The target is 3-oxoacyl-[acyl-carrier protein] reductase from Gammaproteobacteria.

Target sequence: MEGKKILITGAGSGLGKALSLWLSKLRADLYLLSQSKQKLEDLQAELKSPTKIYAIDFSDETALDQVLLQLLETNFIPDVIIHCAGGGFKMHDPLLARQEFCKLVDINLLSGVQINNKLIPKMVDRQSGVIIHVGSTADSAAHGSVAYNTAKAALAAYVRSLGKALAASGVVVTGISPGSFIAEGNNMFRFKNDKPVEFENYVAALPSKRMIDVAEFFSIVEALCNQKTPLLSGCMVPLDAGEGMGYTA

Starting minibinder, the first template: EDELLGMVQMLKQMLQQNPGENVPNRREIFEWIKKEYEEELKEEGDEPDAYFVKLLAEVNALLAEQEAAQ

In silico complex, binder last:
């Protein structure tokens, strides 16, 4: 991983933050995009490898385009793009208003499309690169809200279609579909610390009978980052400890 | 995905699938989820989501039924 140029969206929290910390220890050159400038600055101060940060609202097409133009002005071509930007934003209503529904689609899907459209042509010209989209078990089962499930299913279809279209180009497009995990600062982390007995009873109902730590993703993500063949082009790889309900991978 | 939504949906499924089963701390888990949701709303200045509030009320009713049967 040393010296690899890795662009990570959603780097300010969750899986994206955990991956940024881990890849920095492996001495990757990091390009971090997230909404909160403060969270990115705090993260950058913890990192041990060369890092650039870009604070943007992923639902703002113009703002995102300006960041991508800044990157291209430096002749930037990533080795890996990891799309972690996303979420449900507490929009749980099954009859969500169109404008809010569009925002979920913008953040969970179209922001990644926009980034890929700008950067993938350079990677194709080089005939090398890896794109990793972070989906969810919601891409293949109705686990989340209506709008979230729809956005994540659309993301899985996009990954499948783009991976097929680029399979001969030397650029591998793959996704992962995480289930539940514990990471510093998330709700599961606070639950475990606040109510350890109750947490143990909660996890006893999971198929693995335990909570997955975010660090357990790292070896698989490393393998995906180092892909040299189209074997996983277009695949969404379930990483859910048996919690998913879908038969397709 | 919203972790609290996933947790309360899982609790609901446990209560519906095993209504007579004595699973310890279900009430305490529910109360923790509810407290966390309220704190997140205050911290972010958000309004409650009507669907989630209805889901919390449904789970509370299932818990009350189990507790009354015991």
């Amino acid at each position: 991983m040393e010296g690899k140029k890795i662009l990570i969206t959603g780097a300010g929290s969750g899986l994206g933050k955990a991956l940024s910390l881990w890849l920095s220890k492996l001495r990757a050159d990091l390009y971090l995009l997230s909404q909160s400038k403060q969270k990115l600055e705090d993260l950058q101060a913890e990192l041990k490898s060369p890092t650039k940060i870009y604070a943007i609202d992923f639902s703002d097409e113009t703002a995102l385009d300006q960041v991508l133009l800044q990157l291209l002005e430096t002749n930037f071509i990533p080795d890996v793009i990891i799309h972690c930007a996303g979420g449900g934003f507490k929009m749980h209503d099954p009859l969500l208003a169109r404008q809010e529904f569009c925002k979920l689609v913008d953040i969970n899907l179209l922001s990644g499309v926009q980034i890929n459209n700008k950067l993938i042509p350079k990677m194709v010209d080089r005939q090398s690169g890896v794109i990793i989209h972070v989906g969810s078990t919601a891409d293949s089962a109705a686990h989340g809200s209506v709008a979230y499930n729809t956005a994540k299913a659309a993301l899985a279809a996009y990954v499948r279609s783009l991976g097929k279209a680029l399979a001969a180009s030397g650029v591998v497009v793959t996704g992962i579909s995480p289930g539940s995990f514990i990471a510093e600062g998330n709700n599961m982390f606070r639950f475990k610390n606040d109510k350890p007995v109750e947490f143990e009873n909660y996890v006893a109902a999971l198929p693995s009978k335990r909570m997955i730590d975010v660090a357990e993703f790292f070896s698989i993500v490393e393998a995906l980052c180092n892909q040299k063949t189209p074997l996983l082009s277009g695949c969404m790889v379930p990483l859910d400890a048996g919690e998913g309900m879908g038969y397709t991978a | 995905e919203d972790e609290l939504l996933g947790m309360v949906q899982m609790l609901k499924q446990m209560l519906q699938q095993n209504p007579g089963e004595n699973v310890p701390n279900r009430r305490e888990i529910f109360e923790w989820i509810k407290k966390e949701y309220e704190e997140e709303l205050k911290e972010e200045g958000d309004e409650p989501d009507a669907y989630f509030v209805k889901l919390l009320a449904e789970v509370n009713a299932l818990l009350a039924e189990q507790e009354a049967a015991q």

Every structure and outcome here comes from computational prediction rather than measurement.

## Position 1

What does Glu1→Tyr do to binding? It impairs predicted binding. The binder's Glu1 rests against target Tyr148, whereas the tyrosine candidate cannot be placed reliably, leaving the cause unclear.

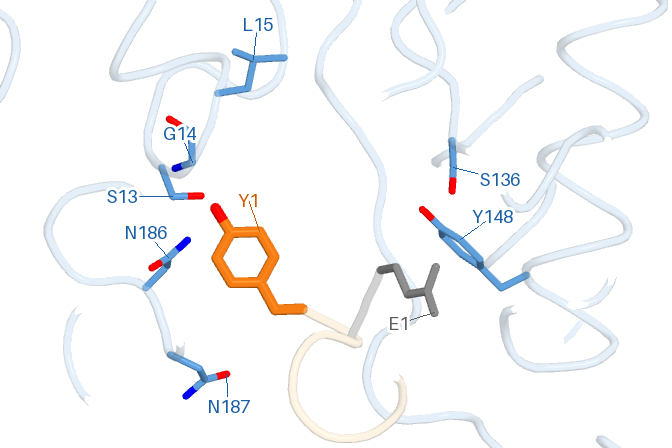
Glu1→Tyr overlaid on the template's pose, with the old side chain gray, the new one orange and target residues, including Tyr148, blue. Each close-up shows one of several predicted models, with close polar atoms joined by dashes; only those that persist from model to model count as bonds in the text.

## Position 25

Does Asn25→Thr make the binder bind better? No, it is predicted to bind worse. Asn25, in the binder's second helix, touches target Glu198. Threonine yields no dependable pose to explain the loss.

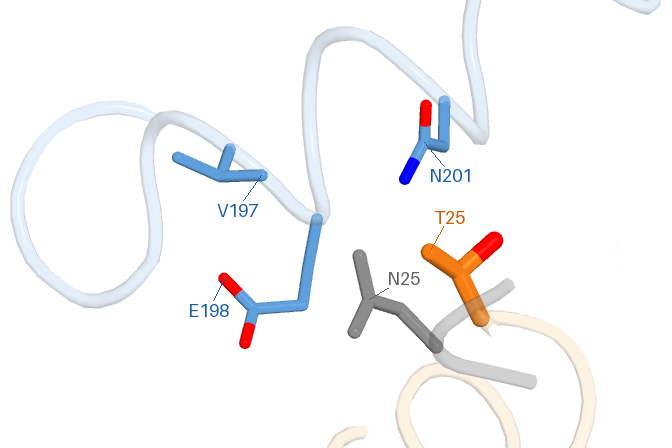
Asn25→Thr overlaid on the template's pose, near target Glu198 and Asn201.

## Position 29

Where does Ile29→Leu stand relative to the template? Behind it in predicted binding. Ile29, in the second helix, lies against target Phe191 and Glu198. Leucine is equally large but leaves the pose uncertain, suggesting that shape matters here.

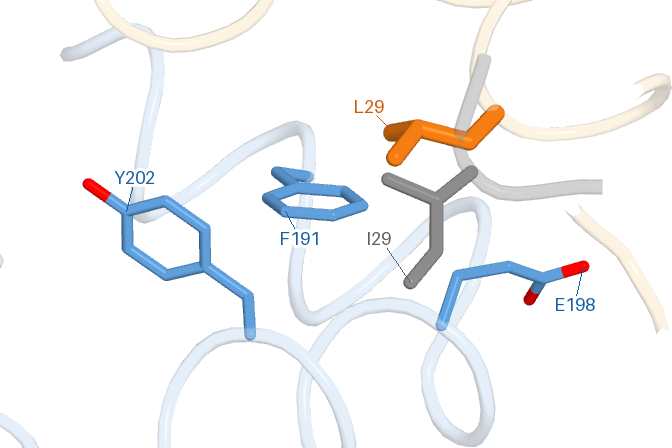
Ile29→Leu beside target Phe191, Glu198 and Tyr202.

## Position 33

Is the Ile33→Phe candidate a better binder? Yes, it is predicted to be far better, and becomes the template. Ile33 makes no consistent target contact from the second helix, while phenylalanine reaches target Phe191 and Tyr202, plausibly forming an aromatic cluster. The binder's Glu1 and Asp2 also gain hydrogen bonds, though some packing is lost elsewhere.

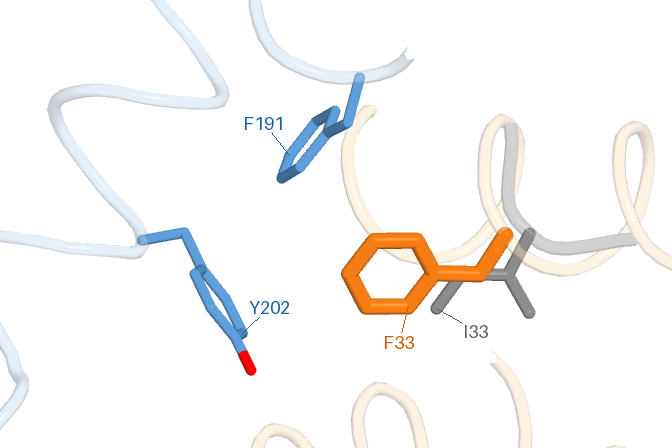
Ile33→Phe beside target Phe191 and Tyr202.

## Positions 5, 11 and 24

Is binding up, down or flat after Leu5→Phe/Leu11→Met/Pro24→Lys? Sharply down, by prediction. In the first helix, Leu5 meets target His92 and Leu11 grazes target Tyr202; in the second, Pro24 contacts target Asn201. The candidate has no reliable pose, and no mutation can be singled out.

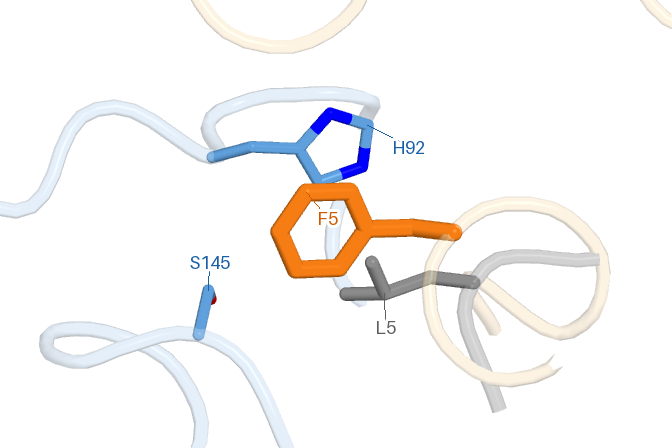
Leu5→Phe beside target His92 and Ser145.

## Position 25

How does Asn25→Ile affect binding? It greatly improves predicted binding and is carried forward. Isoleucine gives up a hydrogen bond to target Asn201 and nestles against that residue and Glu198. Their side-chain carbons may suit a nonpolar partner better than the polar asparagine or threonine. Binder Glu28 also gains a salt bridge to target Lys195.

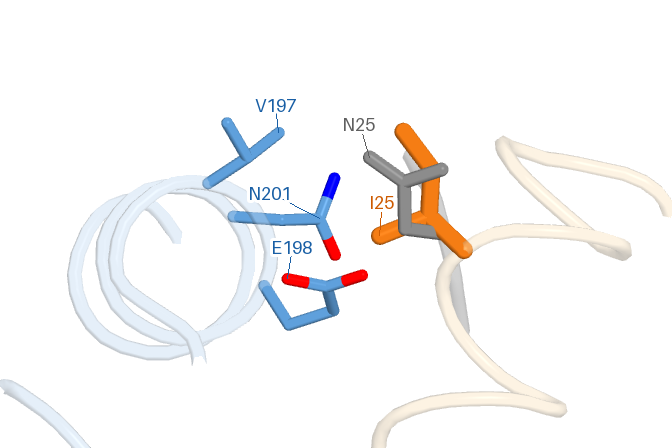
Asn25→Ile beside target Val197, Glu198 and Asn201.

## Positions 1, 3 and 14

Does Glu1→Arg/Glu3→Ile/Met14→Trp strengthen binding? No, predicted binding is much worse. Arg1 loses the hydrogen bonds to target Ser145 and Tyr148 and sits near the target's similarly charged Lys90. In the first helix, Ile3 loses hydrogen bonds to target Asn186, Asn187 and Met188, while Trp14 keeps methionine's partners. The lost polar contacts may be responsible, but the effects are not separated.

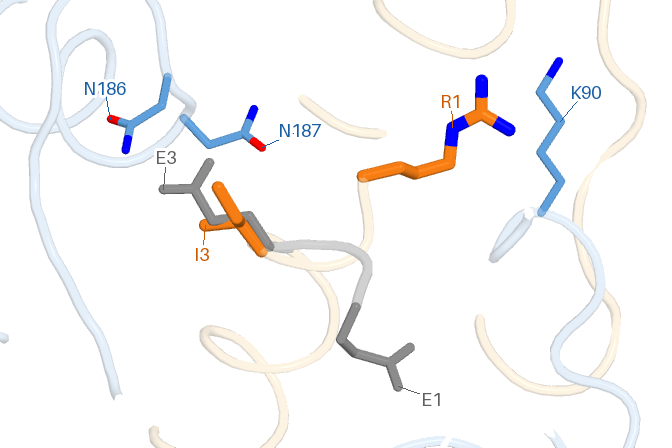
Glu1→Arg/Glu3→Ile near target Lys90, Asn186 and Asn187, with the template overlaid on the new pose.

## Positions 22, 36 and 49

Where does Asn22→Asp/Glu36→Arg/Asp49→Leu rank? Far behind the template in modelled binding. In the second helix, Arg36 replaces a salt bridge to target Arg190 with a pairing of like charges. In the binder's loops, Asp22 gains a hydrogen bond to target Asn201 and Leu49 loses one to target His92. Repulsion is a plausible cause, though not isolated.

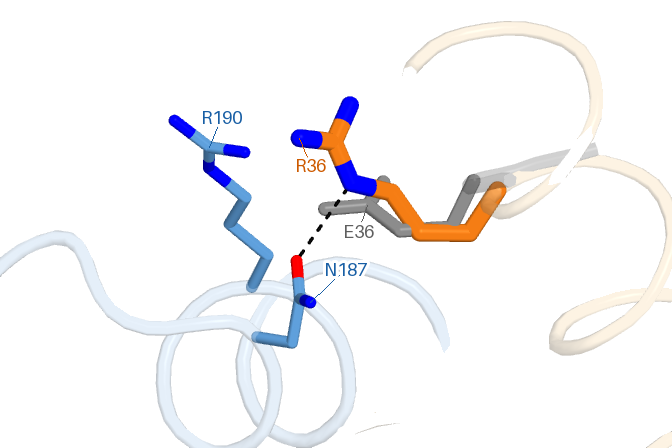
Glu36→Arg beside target Asn187 and Arg190.

## Positions 4, 22 and 36

Is Leu4→Phe/Asn22→Ala/Glu36→Pro the better binder? No, it is predicted to be much poorer. The template's Leu4 touches target Asn187, its Asn22 brushes target Asn201, and its Glu36 pairs with target Arg190. The candidate's placement is uncertain. Proline removes a charge and could disrupt the helix, although the other mutations may contribute.

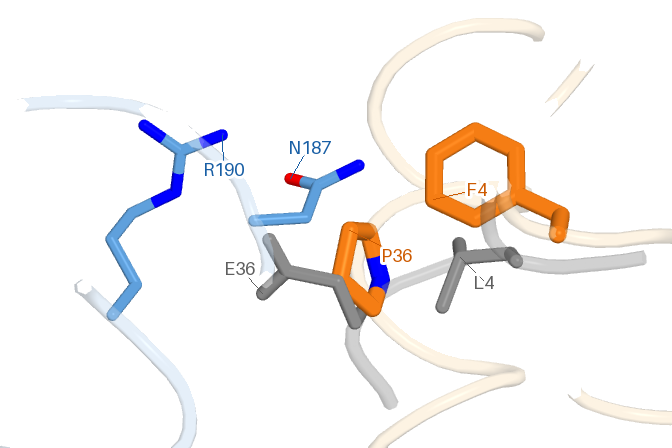
Leu4→Phe/Glu36→Pro beside target Asn187 and Arg190.

## Position 32

Does binding rise, fall or hold after Trp32→Gln? It falls steeply in the prediction. From the second helix, Trp32 spreads across target Arg190, Phe191, Asp194 and Lys195, hydrogen bonding to Asp194. Glutamine gives no trustworthy pose and probably cannot replace that broad ring.

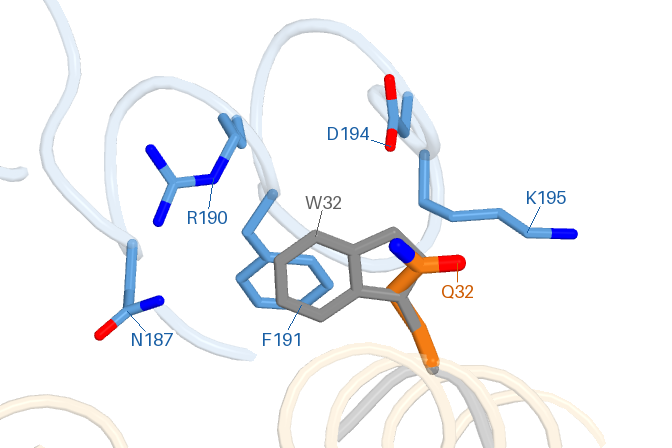
Trp32→Gln overlaid on the template's pose, near target Arg190, Phe191, Asp194 and Lys195.

## Positions 10, 46 and 51

What is the outcome of Met10→Phe/Asp46→Ser/Tyr51→Glu? Predicted binding improves, and all three mutations enter the template. In the first helix, Phe10 keeps methionine's contacts with target Tyr202, Ala205 and Leu206. Loop residue Ser46 drops a marginal contact with target Lys90. In the third helix, Glu51 still touches target His92 and Pro94, but lies near the target's negative Asp93. The phenyl ring may fill its hydrophobic patch better, though it is never tested alone.

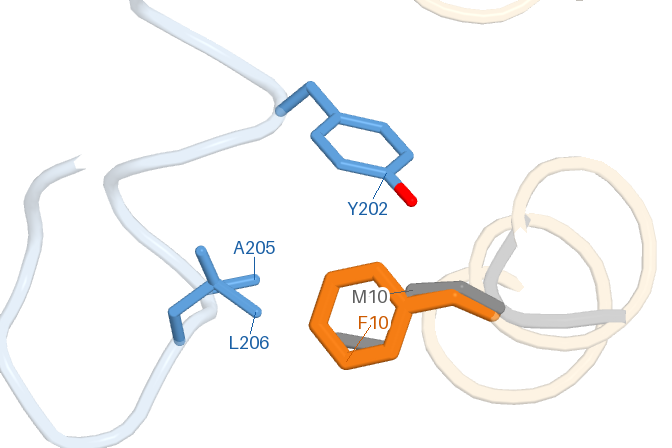
Met10→Phe beside target Tyr202, Ala205 and Leu206.

## Position 29

Does Ile29→Val help binding? No, predicted binding weakens. Ile29 now reaches target Phe191, Glu198, Asn201 and Tyr202, and the shorter valine loses the last two. Together with the leucine result, this suggests that both reach and branching matter.

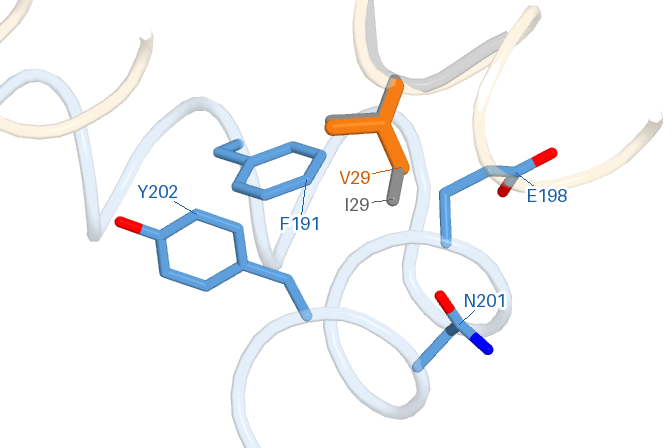
Ile29→Val beside target Phe191, Glu198, Asn201 and Tyr202.

## Position 33

How does Phe33→Tyr compare with the template? It falls far behind in predicted binding. Tyrosine keeps contact with target Phe191 but loses target Tyr202, as do binder Met14 and Ile29. The added hydroxyl may be hard to accommodate in this nonpolar cluster.

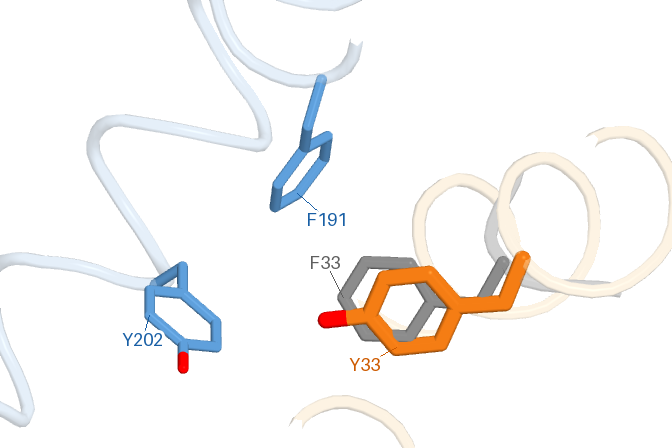
Phe33→Tyr beside target Phe191 and Tyr202.

## Position 1

Does Glu1→Met give a better binder? No, a poorer one is predicted. Glu1 hydrogen bonds to target His92 and Ser145 and, through its backbone, to target Tyr148. Methionine leans on target Lys90 instead, and binder Asp2 loses bonds to the target backbone. The glutamate appears to anchor this end of the chain.

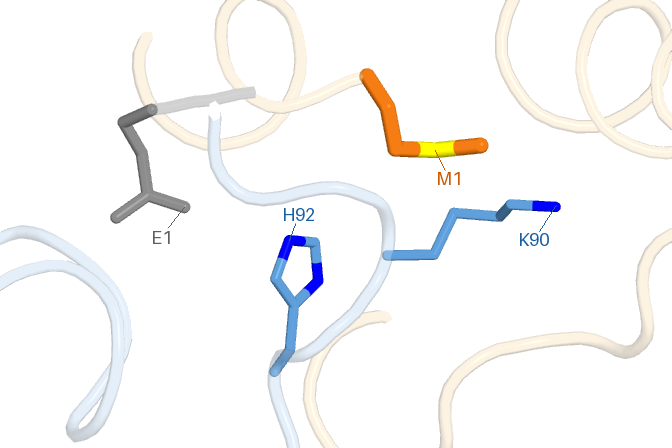
Glu1→Met near target Lys90 and His92, with the template overlaid on the new pose.

## Position 40

Is binding up, down or flat with Glu40→Met? Down, as computed. Glu40, in the second helix, forms a salt bridge with target Lys90 and a hydrogen bond with target Asn187. Methionine only skims Lys90, probably because it lacks the charge, and binder Glu1 also loses hydrogen bonds.

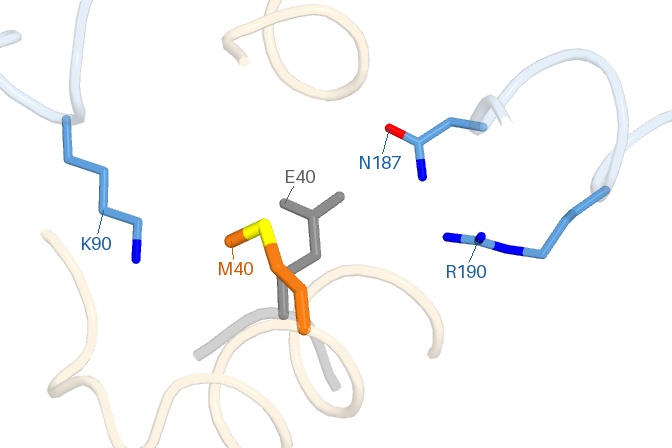
Glu40→Met beside target Lys90, Asn187 and Arg190.

## Positions 1, 8 and 44

What follows from Glu1→Ser/Val8→Leu/Glu44→Asp? Predicted binding is impaired. Ser1 trades glutamate's network for a hydrogen bond to target Asn187. Position 8, in the first helix, makes no lasting target contact either way, and Asp44, in the second, preserves the salt bridge to target Lys90. Earlier results point toward position 1, without clearing the others.

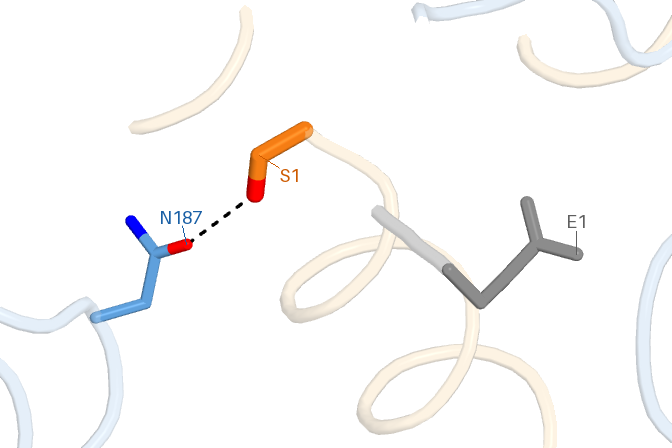
Glu1→Ser near target Asn187, with the template overlaid on the new pose.

## Position 49

Where does Asp49→Ser stand? About level in predicted binding, so the template is retained. Both side chains touch and hydrogen bond to target His92, suggesting that this loop position can do without a charge.

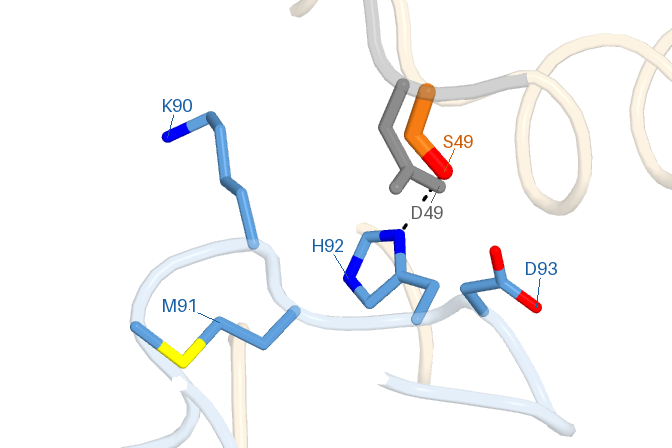
Asp49→Ser beside target Lys90, His92 and Asp93.

## Positions 3, 7 and 40

Is Glu3→Thr/Met7→Arg/Glu40→Arg a better binder than the template? No, it is predicted to be far poorer. The template's Glu3 hydrogen bonds around target Asn186, its first-helix Met7 lies against target Met188 and Phe191, and its Glu40 pairs with target Lys90. No convincing pose emerges for the candidate. Arginines could disturb the nonpolar patch and repel the lysine, but individual effects are unknown.

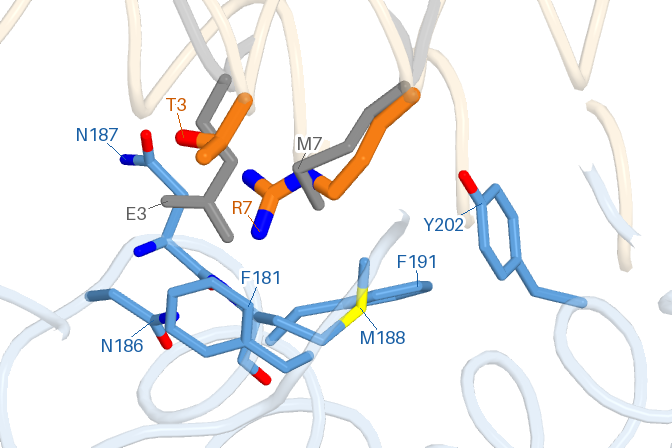
Glu3→Thr/Met7→Arg overlaid on the template's pose, near target Asn186, Met188 and Phe191.

## What the target favors

The best design carries Met10→Phe/Asn25→Ile/Ile33→Phe/Asp46→Ser/Tyr51→Glu. Its interface is modelled with confidence, and its predicted binding is far better than the starting design's.

Final sequence: EDELLGMVQFLKQMLQQNPGENVPIRREIFEWFKKEYEEELKEEGSEPDAEFVKLLAEVNALLAEQEAAQ

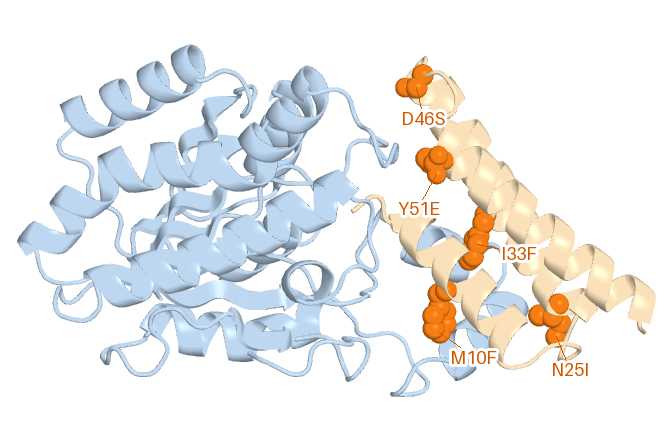
The final complex, with the target pale blue, the binder pale orange and side chains that differ from the start as orange spheres.

The predictions favor well-fitted hydrophobic side chains against the target surface from Phe191 to Leu206. The clearest cases are binder Phe33, Ile25, Ile29 and Trp32, while Phe10 is supported only as part of a group. Even close substitutes fare worse: leucine or valine at 29, and tyrosine at 33.

Around that patch, they favor acidic binder residues: Glu1 for target His92 and Ser145, and Glu40 for target Lys90. Combined mutations suggest also keeping Glu3 near target Asn186 and Glu36 opposite target Arg190. Binder position 49 accepts either aspartate or serine. The changes to avoid are those that strip away these polar contacts, shrink Trp32 or, on less direct evidence, put proline in the second helix or positive charge beside the target's Lys90 and Arg190.